Biochemist: The target is an ATP/GTP-binding protein from Actinomycetes: MAQLARSSFVLPDPVIHASPRPEHLQLVGLPTWLWIDRGMWKPKSVTASVPGVSVTVTAKPALVVWWMGDGGKARCDGPGTPYSVGAAPAASSSDCSYTYSTSSAGQPENAFLVKSAITWTVRWSSGGQTGVLAPLTTTAASAFQVAQAQSLTTAPREV

The starting nanobody, numbered sequentially along its chain, is: QVQLQESGGGLVQPGGSLRLSCAASGSTIGNDFLGWYRQVPGKERELVATITPDGSTKFADSARGRFTISRGNAKNTVYLQMNNLKPEDTAVYYCWSVRFSRRIYSTWGQGTQVTVSS

Computed backbone of the complex, before any changes:
Amino acid sequence: MAQLARSSFVLPDPVIHASPRPEHLQLVGLPTWLWIDRGMWKPKSVTASVPGVSVTVTAKPALVVWWMGDGGKARCDGPGTPYSVGAAPAASSSDCSYTYSTSSAGQPENAFLVKSAITWTVRWSSGGQTGVLAPLTTTAASAFQVAQAQSLTTAPREV
Amino acid sequence: QVQLQESGGGLVQPGGSLRLSCAASGSTIGNDFLGWYRQVPGKERELVATITPDGSTKFADSARGRFTISRGNAKNTVYLQMNNLKPEDTAVYYCWSVRFSRRIYSTWGQGTQVTVSS
Repeated sequence: MAQLARSSFVLPDPVIHASPRPEHLQLVGLPTWLWIDRGMWKPKSVTASVPGVSVTVTAKPALVVWWMGDGGKARCDGPGTPYSVGAAPAASSSDCSYTYSTSSAGQPENAFLVKSAITWTVRWSSGGQTGVLAPLTTTAASAFQVAQAQSLTTAPREV
Repeated sequence: QVQLQESGGGLVQPGGSLRLSCAASGSTIGNDFLGWYRQVPGKERELVATITPDGSTKFADSARGRFTISRGNAKNTVYLQMNNLKPEDTAVYYCWSVRFSRRIYSTWGQGTQVTVSS
């Protein structure tokens, strides 16, 4: 018969950010700050209606899992905090960071493939009833080059 | 994309029973809201029954106590068991779903005729 086109209920993929920036080198032994755009970290809702039935579904972002490409993971309960230029070079993020222990030398393109996944909790409401649906996931990937530090001095963090 | 196909309609005497099936193809229905509507020529479609993903059901007054809705997720099918059929139940019966994924779609089936002879 017919299928409704849904114009704007599309759960966004994360937009990956890091400090040092992904296009620059990360350093073994120094924390990499991880975050995603804060603007996408908000609930999305939509309502589907037919005669006699209306269902509202709300998806809320709940956590971000980062696969760092070296076999390691970072699990963050939120979108992360953007790096502040005034922070100490060796400082780790208060809520979302990862410290590499090996370089990415020998990997394809000399880079680890980093994946970020948002888990969305999904709830529905209809006619005074509520319930849950299976969680949904949106993902993105980036390549991080990770190098050994060449000196013992503290270098400015690239942003 | 989900496509829905109804079956199980036909001619039945008053007081009889029929079981309608709605087979989904294209993807699974485990997170779908599903239902049955019916339409008599010249009238708008009316709700018969719905079932939520977690199994809660809702019925129109005309169906309550006589009809049962269920889902067979393993067979990717939703069922309407209709008992004690009356001539007033004569209609085309349509299956309906709303799918929730990264996008939301609602879909109707093609319809199956149920005729209860007087």

Structural biologist: Every structure and binding effect we discuss is a computed prediction, not an experimental finding.

Biochemist: Should S56R/V98L go into affinity maturation? The binder's Ser56, in CDR2, grazes target Gln129, and its Val98, in CDR3, rests against target Ala48.

Structural biologist: Yes; predicted binding improves greatly, making this design the parent. Arg56 lies against target Trp124 and Gln129 and hydrogen-bonds to Thr130's backbone, while Leu98 reaches target Val55 as well as Ala48. Both longer side chains probably cover more surface, but their contributions can't be separated.

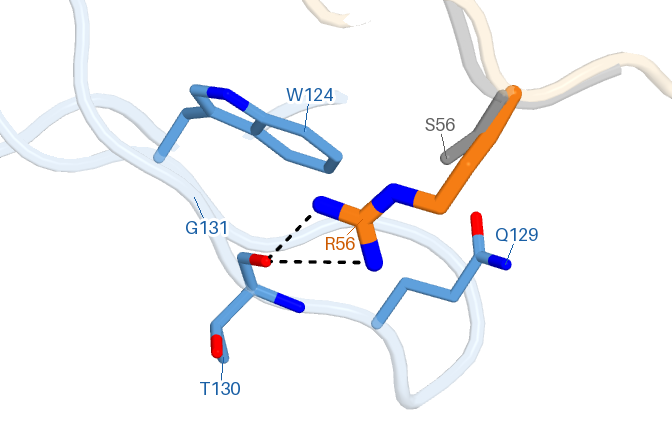
S56R beside target Trp124, Gln129 and Thr130, with the old side chain gray, the new one orange and target residues blue. The close-ups each come from a single predicted structure, whose polar contacts are dashed; the discussion ignores those that don't recur across predictions.

Biochemist: True or false: F100Y/S101N/Y105R would cost some binding. In CDR3, Phe100 contacts target Val55, Val57 and Leu133, Ser101 skims target Phe9, Leu11 and Leu136, and Tyr105 meets target Leu4.

Structural biologist: True; predicted binding drops, so the parent stays. Tyr100 contacts target Val122, Leu133 and Leu136 and hydrogen-bonds to Ala134's backbone, but Asn101 and Arg105 hardly reach the target. Losing the aromatic contact with Leu4 may be responsible.

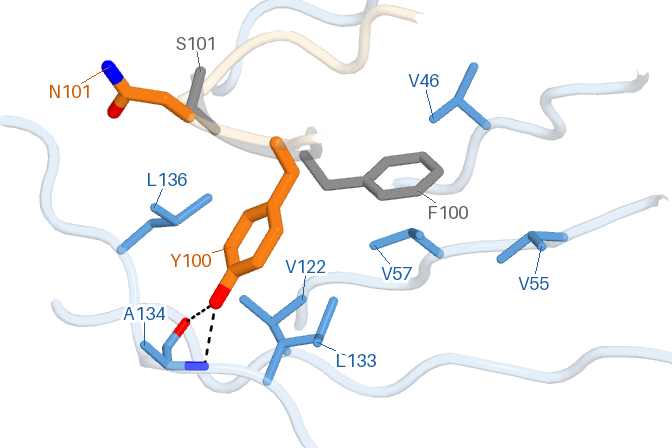
F100Y/S101N with target Val55, Val57, Val122, Leu133 and Leu136.

Biochemist: Can F100Y/I104L/S106N be regarded as beneficial? Phe100 sits as before, Ile104 contacts target Phe9 and Val46, and Ser106 brushes the target's N-terminal strand.

Structural biologist: Yes, it is predicted to help and becomes the parent. Tyr100 nestles among target Val46, Val57, Ala59, Val122 and Leu136, and Leu104 against target Val46, Thr47, Ala48 and Val57. Leu104 and Asn106 form backbone hydrogen bonds with target Ala5 and Gln3, respectively. Strand-like pairing and fuller hydrophobic packing plausibly work together.

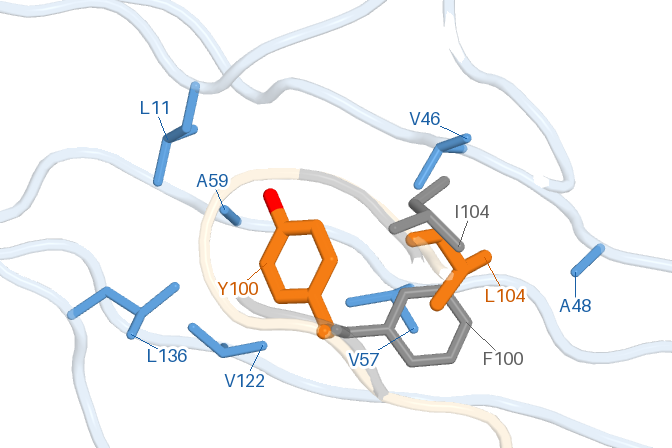
F100Y/I104L with target Val46, Ala48, Val57, Val122 and Leu136.

Biochemist: What happens to affinity with L98I? The binder's Leu98 touches target Ala48 and Val55.

Structural biologist: Predicted affinity falls sharply. Ile98 keeps both partners and adds target Ser49, so its contacts don't explain the loss. Branching nearer the backbone may fit poorly here.

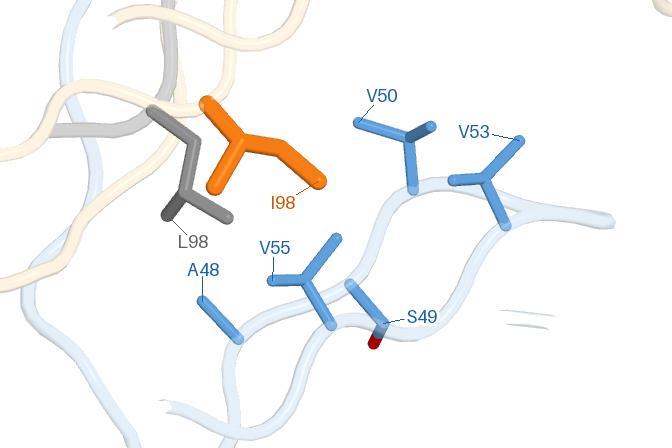
L98I with target Ala48, Ser49 and Val55.

Biochemist: Should P53G/R56I/R102I go forward? In CDR2, Pro53 touches target Trp124 and Leu133, and Arg56 holds target Trp124, Gln129 and Thr130. In CDR3, Arg102 contacts target Val10, hydrogen-bonds to Leu11 and forms a salt bridge with Asp13.

Structural biologist: No; predicted binding is far weaker. No reliable arrangement of the complex emerges, so I can't describe new contacts. Loosening CDR2 while removing both arginines' polar bonds is a possible cause.

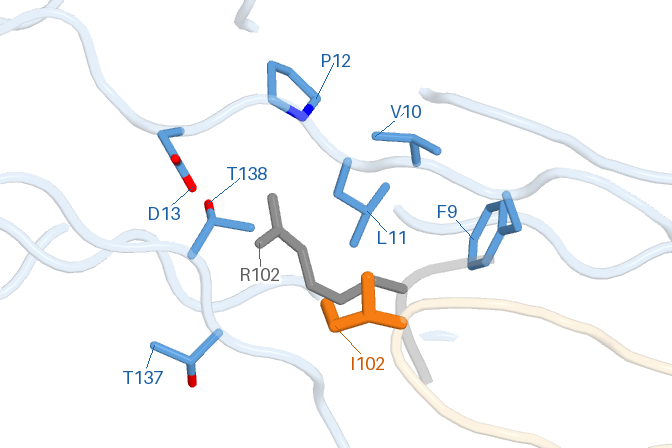
R102I with target Val10, Leu11 and Asp13.

Biochemist: True or false: Y100D would cost binding. The binder's Tyr100 occupies the target pocket around Val46, Val57, Val122 and Leu136.

Structural biologist: True; the predicted loss is large. Asp100 makes no lasting contact, and binder Arg102 loses its backbone pairing with target Leu11. A short, charged side chain presumably can't fill this greasy pocket and is costly to bury.

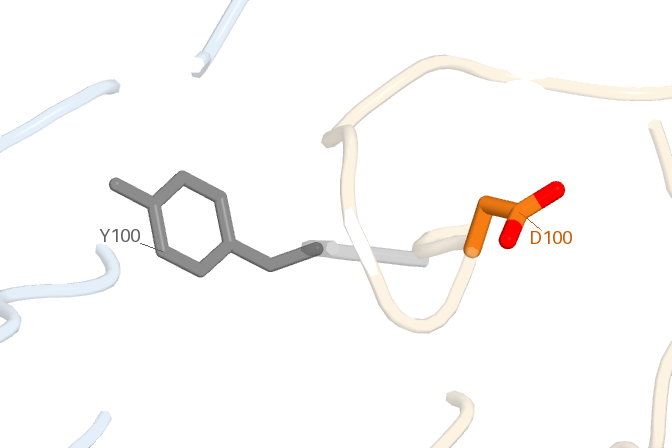
Y100D, with the old binder laid onto the new pose and no target residue close enough to draw.

Biochemist: Is R56A/L98A/Y100L beneficial? Those binder positions cover target Trp124, the Ala48 and Val55 patch, and that pocket, respectively.

Structural biologist: No, it is predicted to be highly detrimental. Leu100 still reaches the pocket, but Ala56 only grazes target Gln129 and Ala98 has no steady partner. The alanines probably leave gaps, though leucine may share the blame.

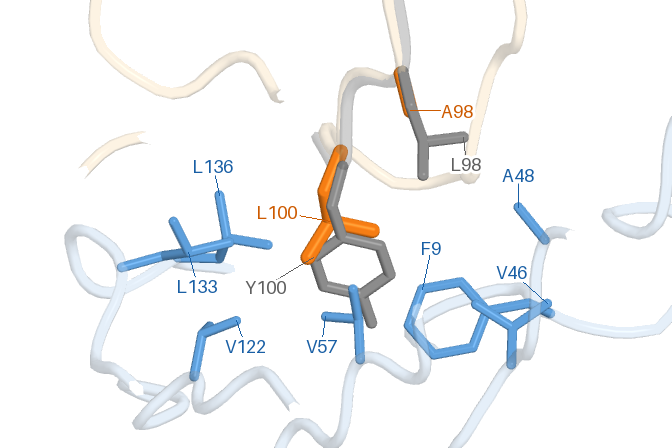
L98A/Y100L with target Phe9, Ala48, Val57, Val122 and Leu136.

Biochemist: How does affinity respond to S101N? The binder's Ser101 just brushes target Leu136.

Structural biologist: Predicted affinity rises, and this becomes the parent. Asn101 also merely brushes Leu136, but binder Arg103 now lies against target Arg6. The benefit may be indirect, through the shape of CDR3. Its earlier appearance in a weaker design shows that a combination can hide a useful edit.

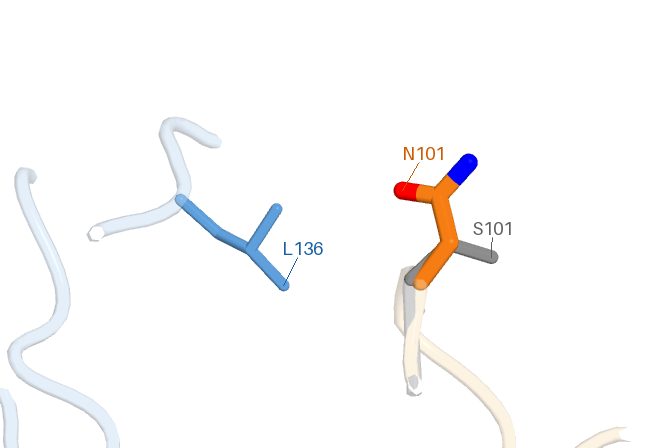
S101N with target Leu136.

Biochemist: Should F33H/N101W be carried forward? Phe33, in CDR1, contacts target Val55 and Trp124, while Asn101 sits at the interface's edge.

Structural biologist: No; it is expected to undermine binding. His33 keeps both partners, Trp101 gains none, and binder Arg103 and Leu104 lose their hydrogen bonds to target Ser7. Histidine may be too polar for its patch, or tryptophan may disturb the loop.

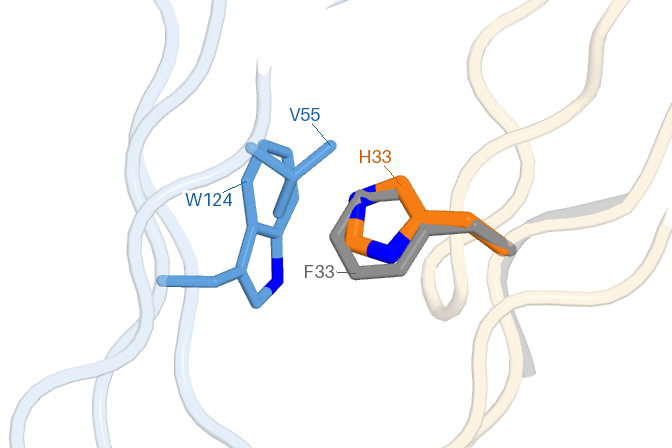
F33H with target Val55 and Trp124.

Biochemist: True or false: K58Y would sacrifice binding. Lys58, in CDR2, hydrogen-bonds to the backbone of target Gly52.

Structural biologist: False; predicted binding is retained, and the parent stays. Tyr58 has no stable contact, but framework Leu47 settles against target Gly52 and Val53, perhaps compensating.

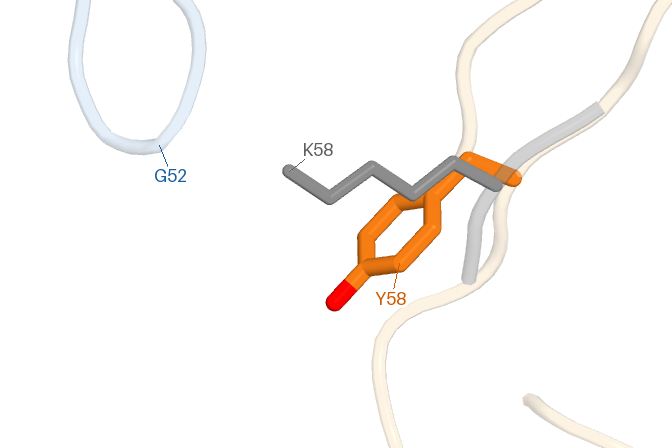
K58Y with target Gly52.

Biochemist: Can Y100F/R102G be called beneficial? The binder's Tyr100 fills the pocket, and its Arg102 engages target Val10, Leu11, Asp13 and Thr138.

Structural biologist: No, it is predicted to be detrimental. Phe100 still occupies the pocket, whereas Gly102 loses the salt bridge and hydrogen bonds. That makes the missing arginine the likelier cause.

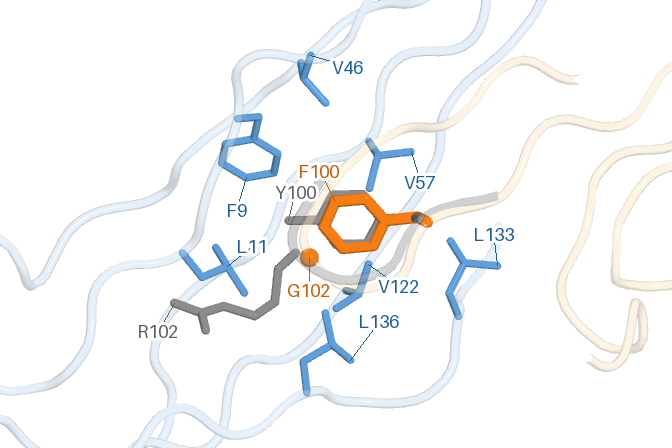
Y100F/R102G with target Phe9, Leu11, Val57, Val122 and Leu136.

Biochemist: What does R103G/Y105F/T107N do to affinity? In CDR3, Arg103 contacts target Arg6 and Val10 and bonds to Ser7's backbone. Tyr105 covers target Leu4 and Arg6, and Thr107 skims target Gln3 and Leu4.

Structural biologist: Computed affinity falls steeply. Gly103 and Asn107 make only glancing contact, and Phe105 keeps just Arg6. The grip on the target's N-terminal stretch probably loosens, with glycine adding flexibility.

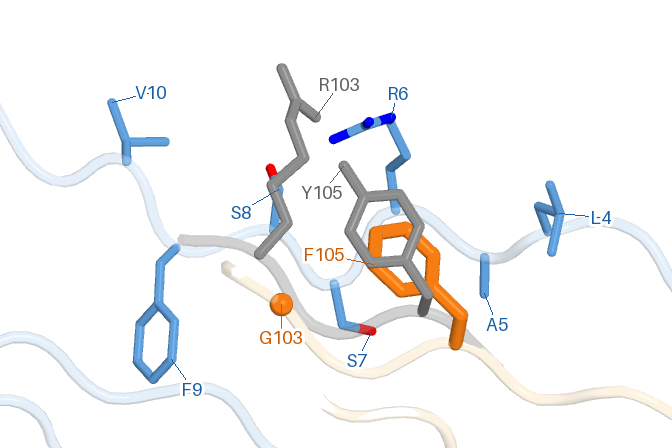
R103G/Y105F with target Leu4, Arg6, Ser7 and Val10.

Biochemist: Should F33L/R103S go into maturation? The binder's Phe33 meets target Val55 and Trp124, and its Arg103 spans target Arg6, Ser7 and Val10.

Structural biologist: No; predicted binding suffers badly, and the binder's placement is too uncertain to read contacts. Smaller side chains may weaken two separate patches at once.

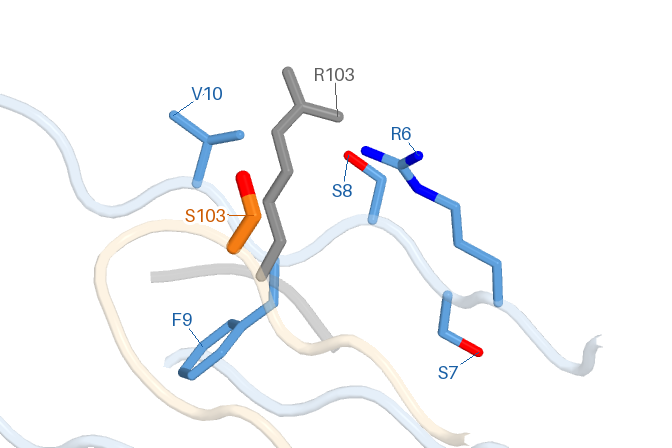
R103S with target Arg6, Ser7 and Val10.

Biochemist: True or false: D54P/R102S/R103Y would cost binding. Asp54, in CDR2, grazes target Trp124, and the two arginines hold the target between Arg6 and Asp13.

Structural biologist: True; a large loss is predicted. Pro54 gains contact with Trp124, but binder Pro53 and Arg56 lose theirs. Ser102 only skims target Phe9, and Tyr103 rests on target Ser8, probably poor replacements for the arginines' polar bonds.

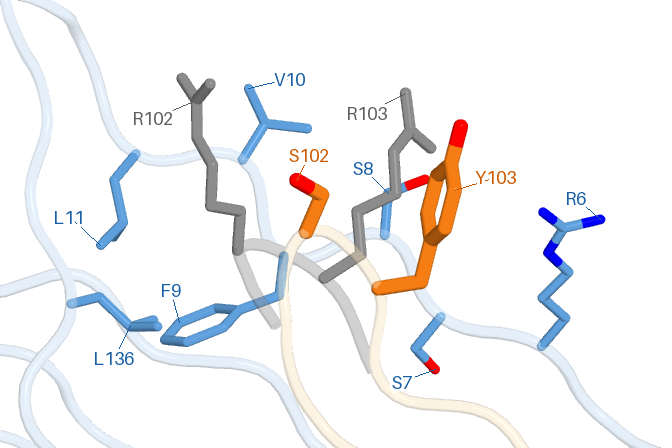
R102S/R103Y with target Arg6, Ser8, Phe9 and Leu11.

Biochemist: Is N31A beneficial? Asn31, in CDR1, lightly touches target Leu133 and Ala134.

Structural biologist: No, it is predicted to be inconsequential and isn't kept. Ala31 still grazes Leu133, suggesting that this position contributes little.

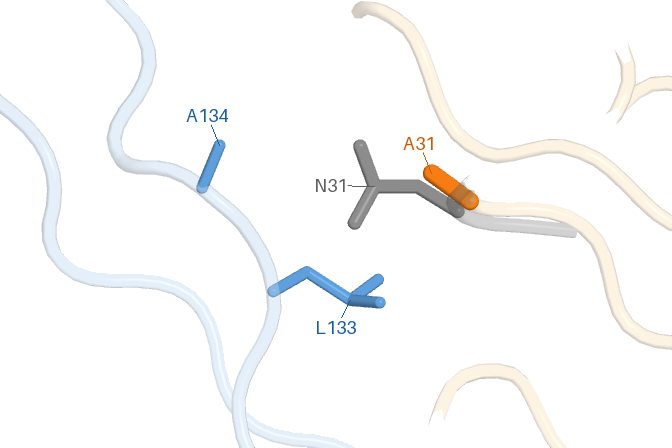
N31A with target Leu133 and Ala134.

Biochemist: What happens to affinity with R102F? The binder's Arg102 bonds to target Leu11 and Asp13.

Structural biologist: Modelled affinity plunges. Phe102 lies against target Leu11 and Leu136, without the hydrogen bonds or salt bridge. This single edit suggests that hydrophobic contact can't replace them.

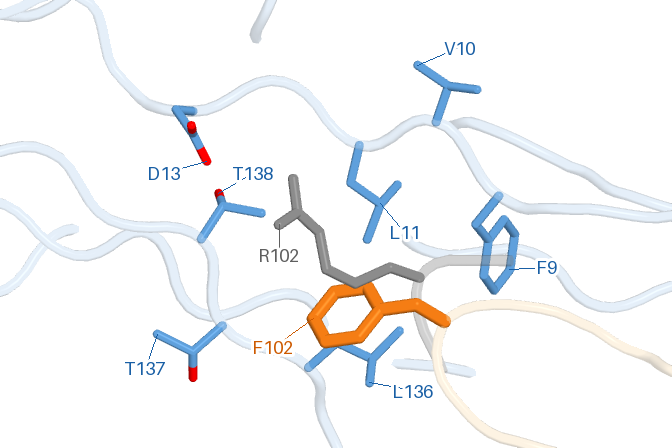
R102F with target Leu11, Asp13 and Leu136.

Biochemist: Should T50S go forward? Thr50, in CDR2, scarcely reaches target Val53.

Structural biologist: It's optional; predicted binding is about the same, so the parent stays. Ser50 makes the same faint contact, so the methyl group probably matters little.

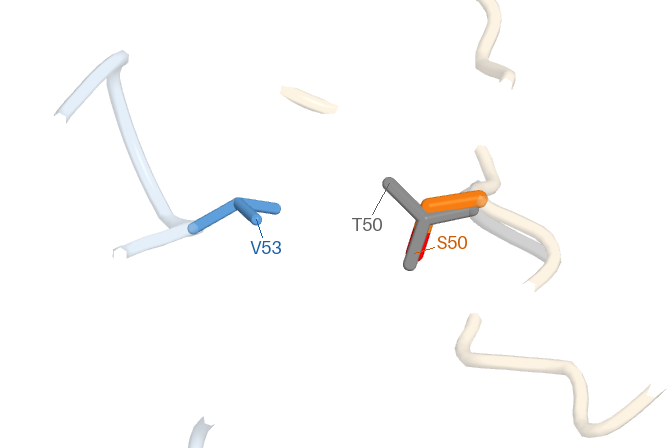
T50S with target Val53.

Biochemist: Which design is best overall?

Structural biologist: The one carrying S56R/V98L/F100Y/S101N/I104L/S106N, with a confidently modelled interface and far better predicted binding than the start: QVQLQESGGGLVQPGGSLRLSCAASGSTIGNDFLGWYRQVPGKERELVATITPDGRTKFADSARGRFTISRGNAKNTVYLQMNNLKPEDTAVYYCWSLRYNRRLYNTWGQGTQVTVSS

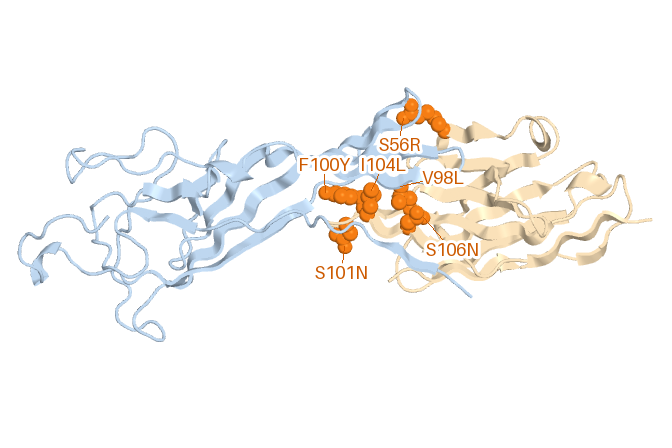
The final complex, target pale blue and binder pale orange, with side chains that differ from the start as orange spheres.

Biochemist: What does this target want from a binder?

Structural biologist: The predictions favor hydrophobic side chains against its valine-rich strands: binder Phe33, Leu98, Tyr100 and Leu104. Around them, they favor binder arginines that bond to exposed backbone: Arg56 to target Thr130, Arg103 to target Ser7, and Arg102 to target Leu11, with a salt bridge to Asp13. They also favor CDR3 backbone pairing with the target's N-terminal stretch, and asparagine at binder position 101.

Binder positions 31, 50 and 58 tolerate the edits tried. The predictions argue against isoleucine at 98, aspartate at 100, replacing Arg102, and combinations that remove Phe33, Arg56, Arg103 or Tyr105.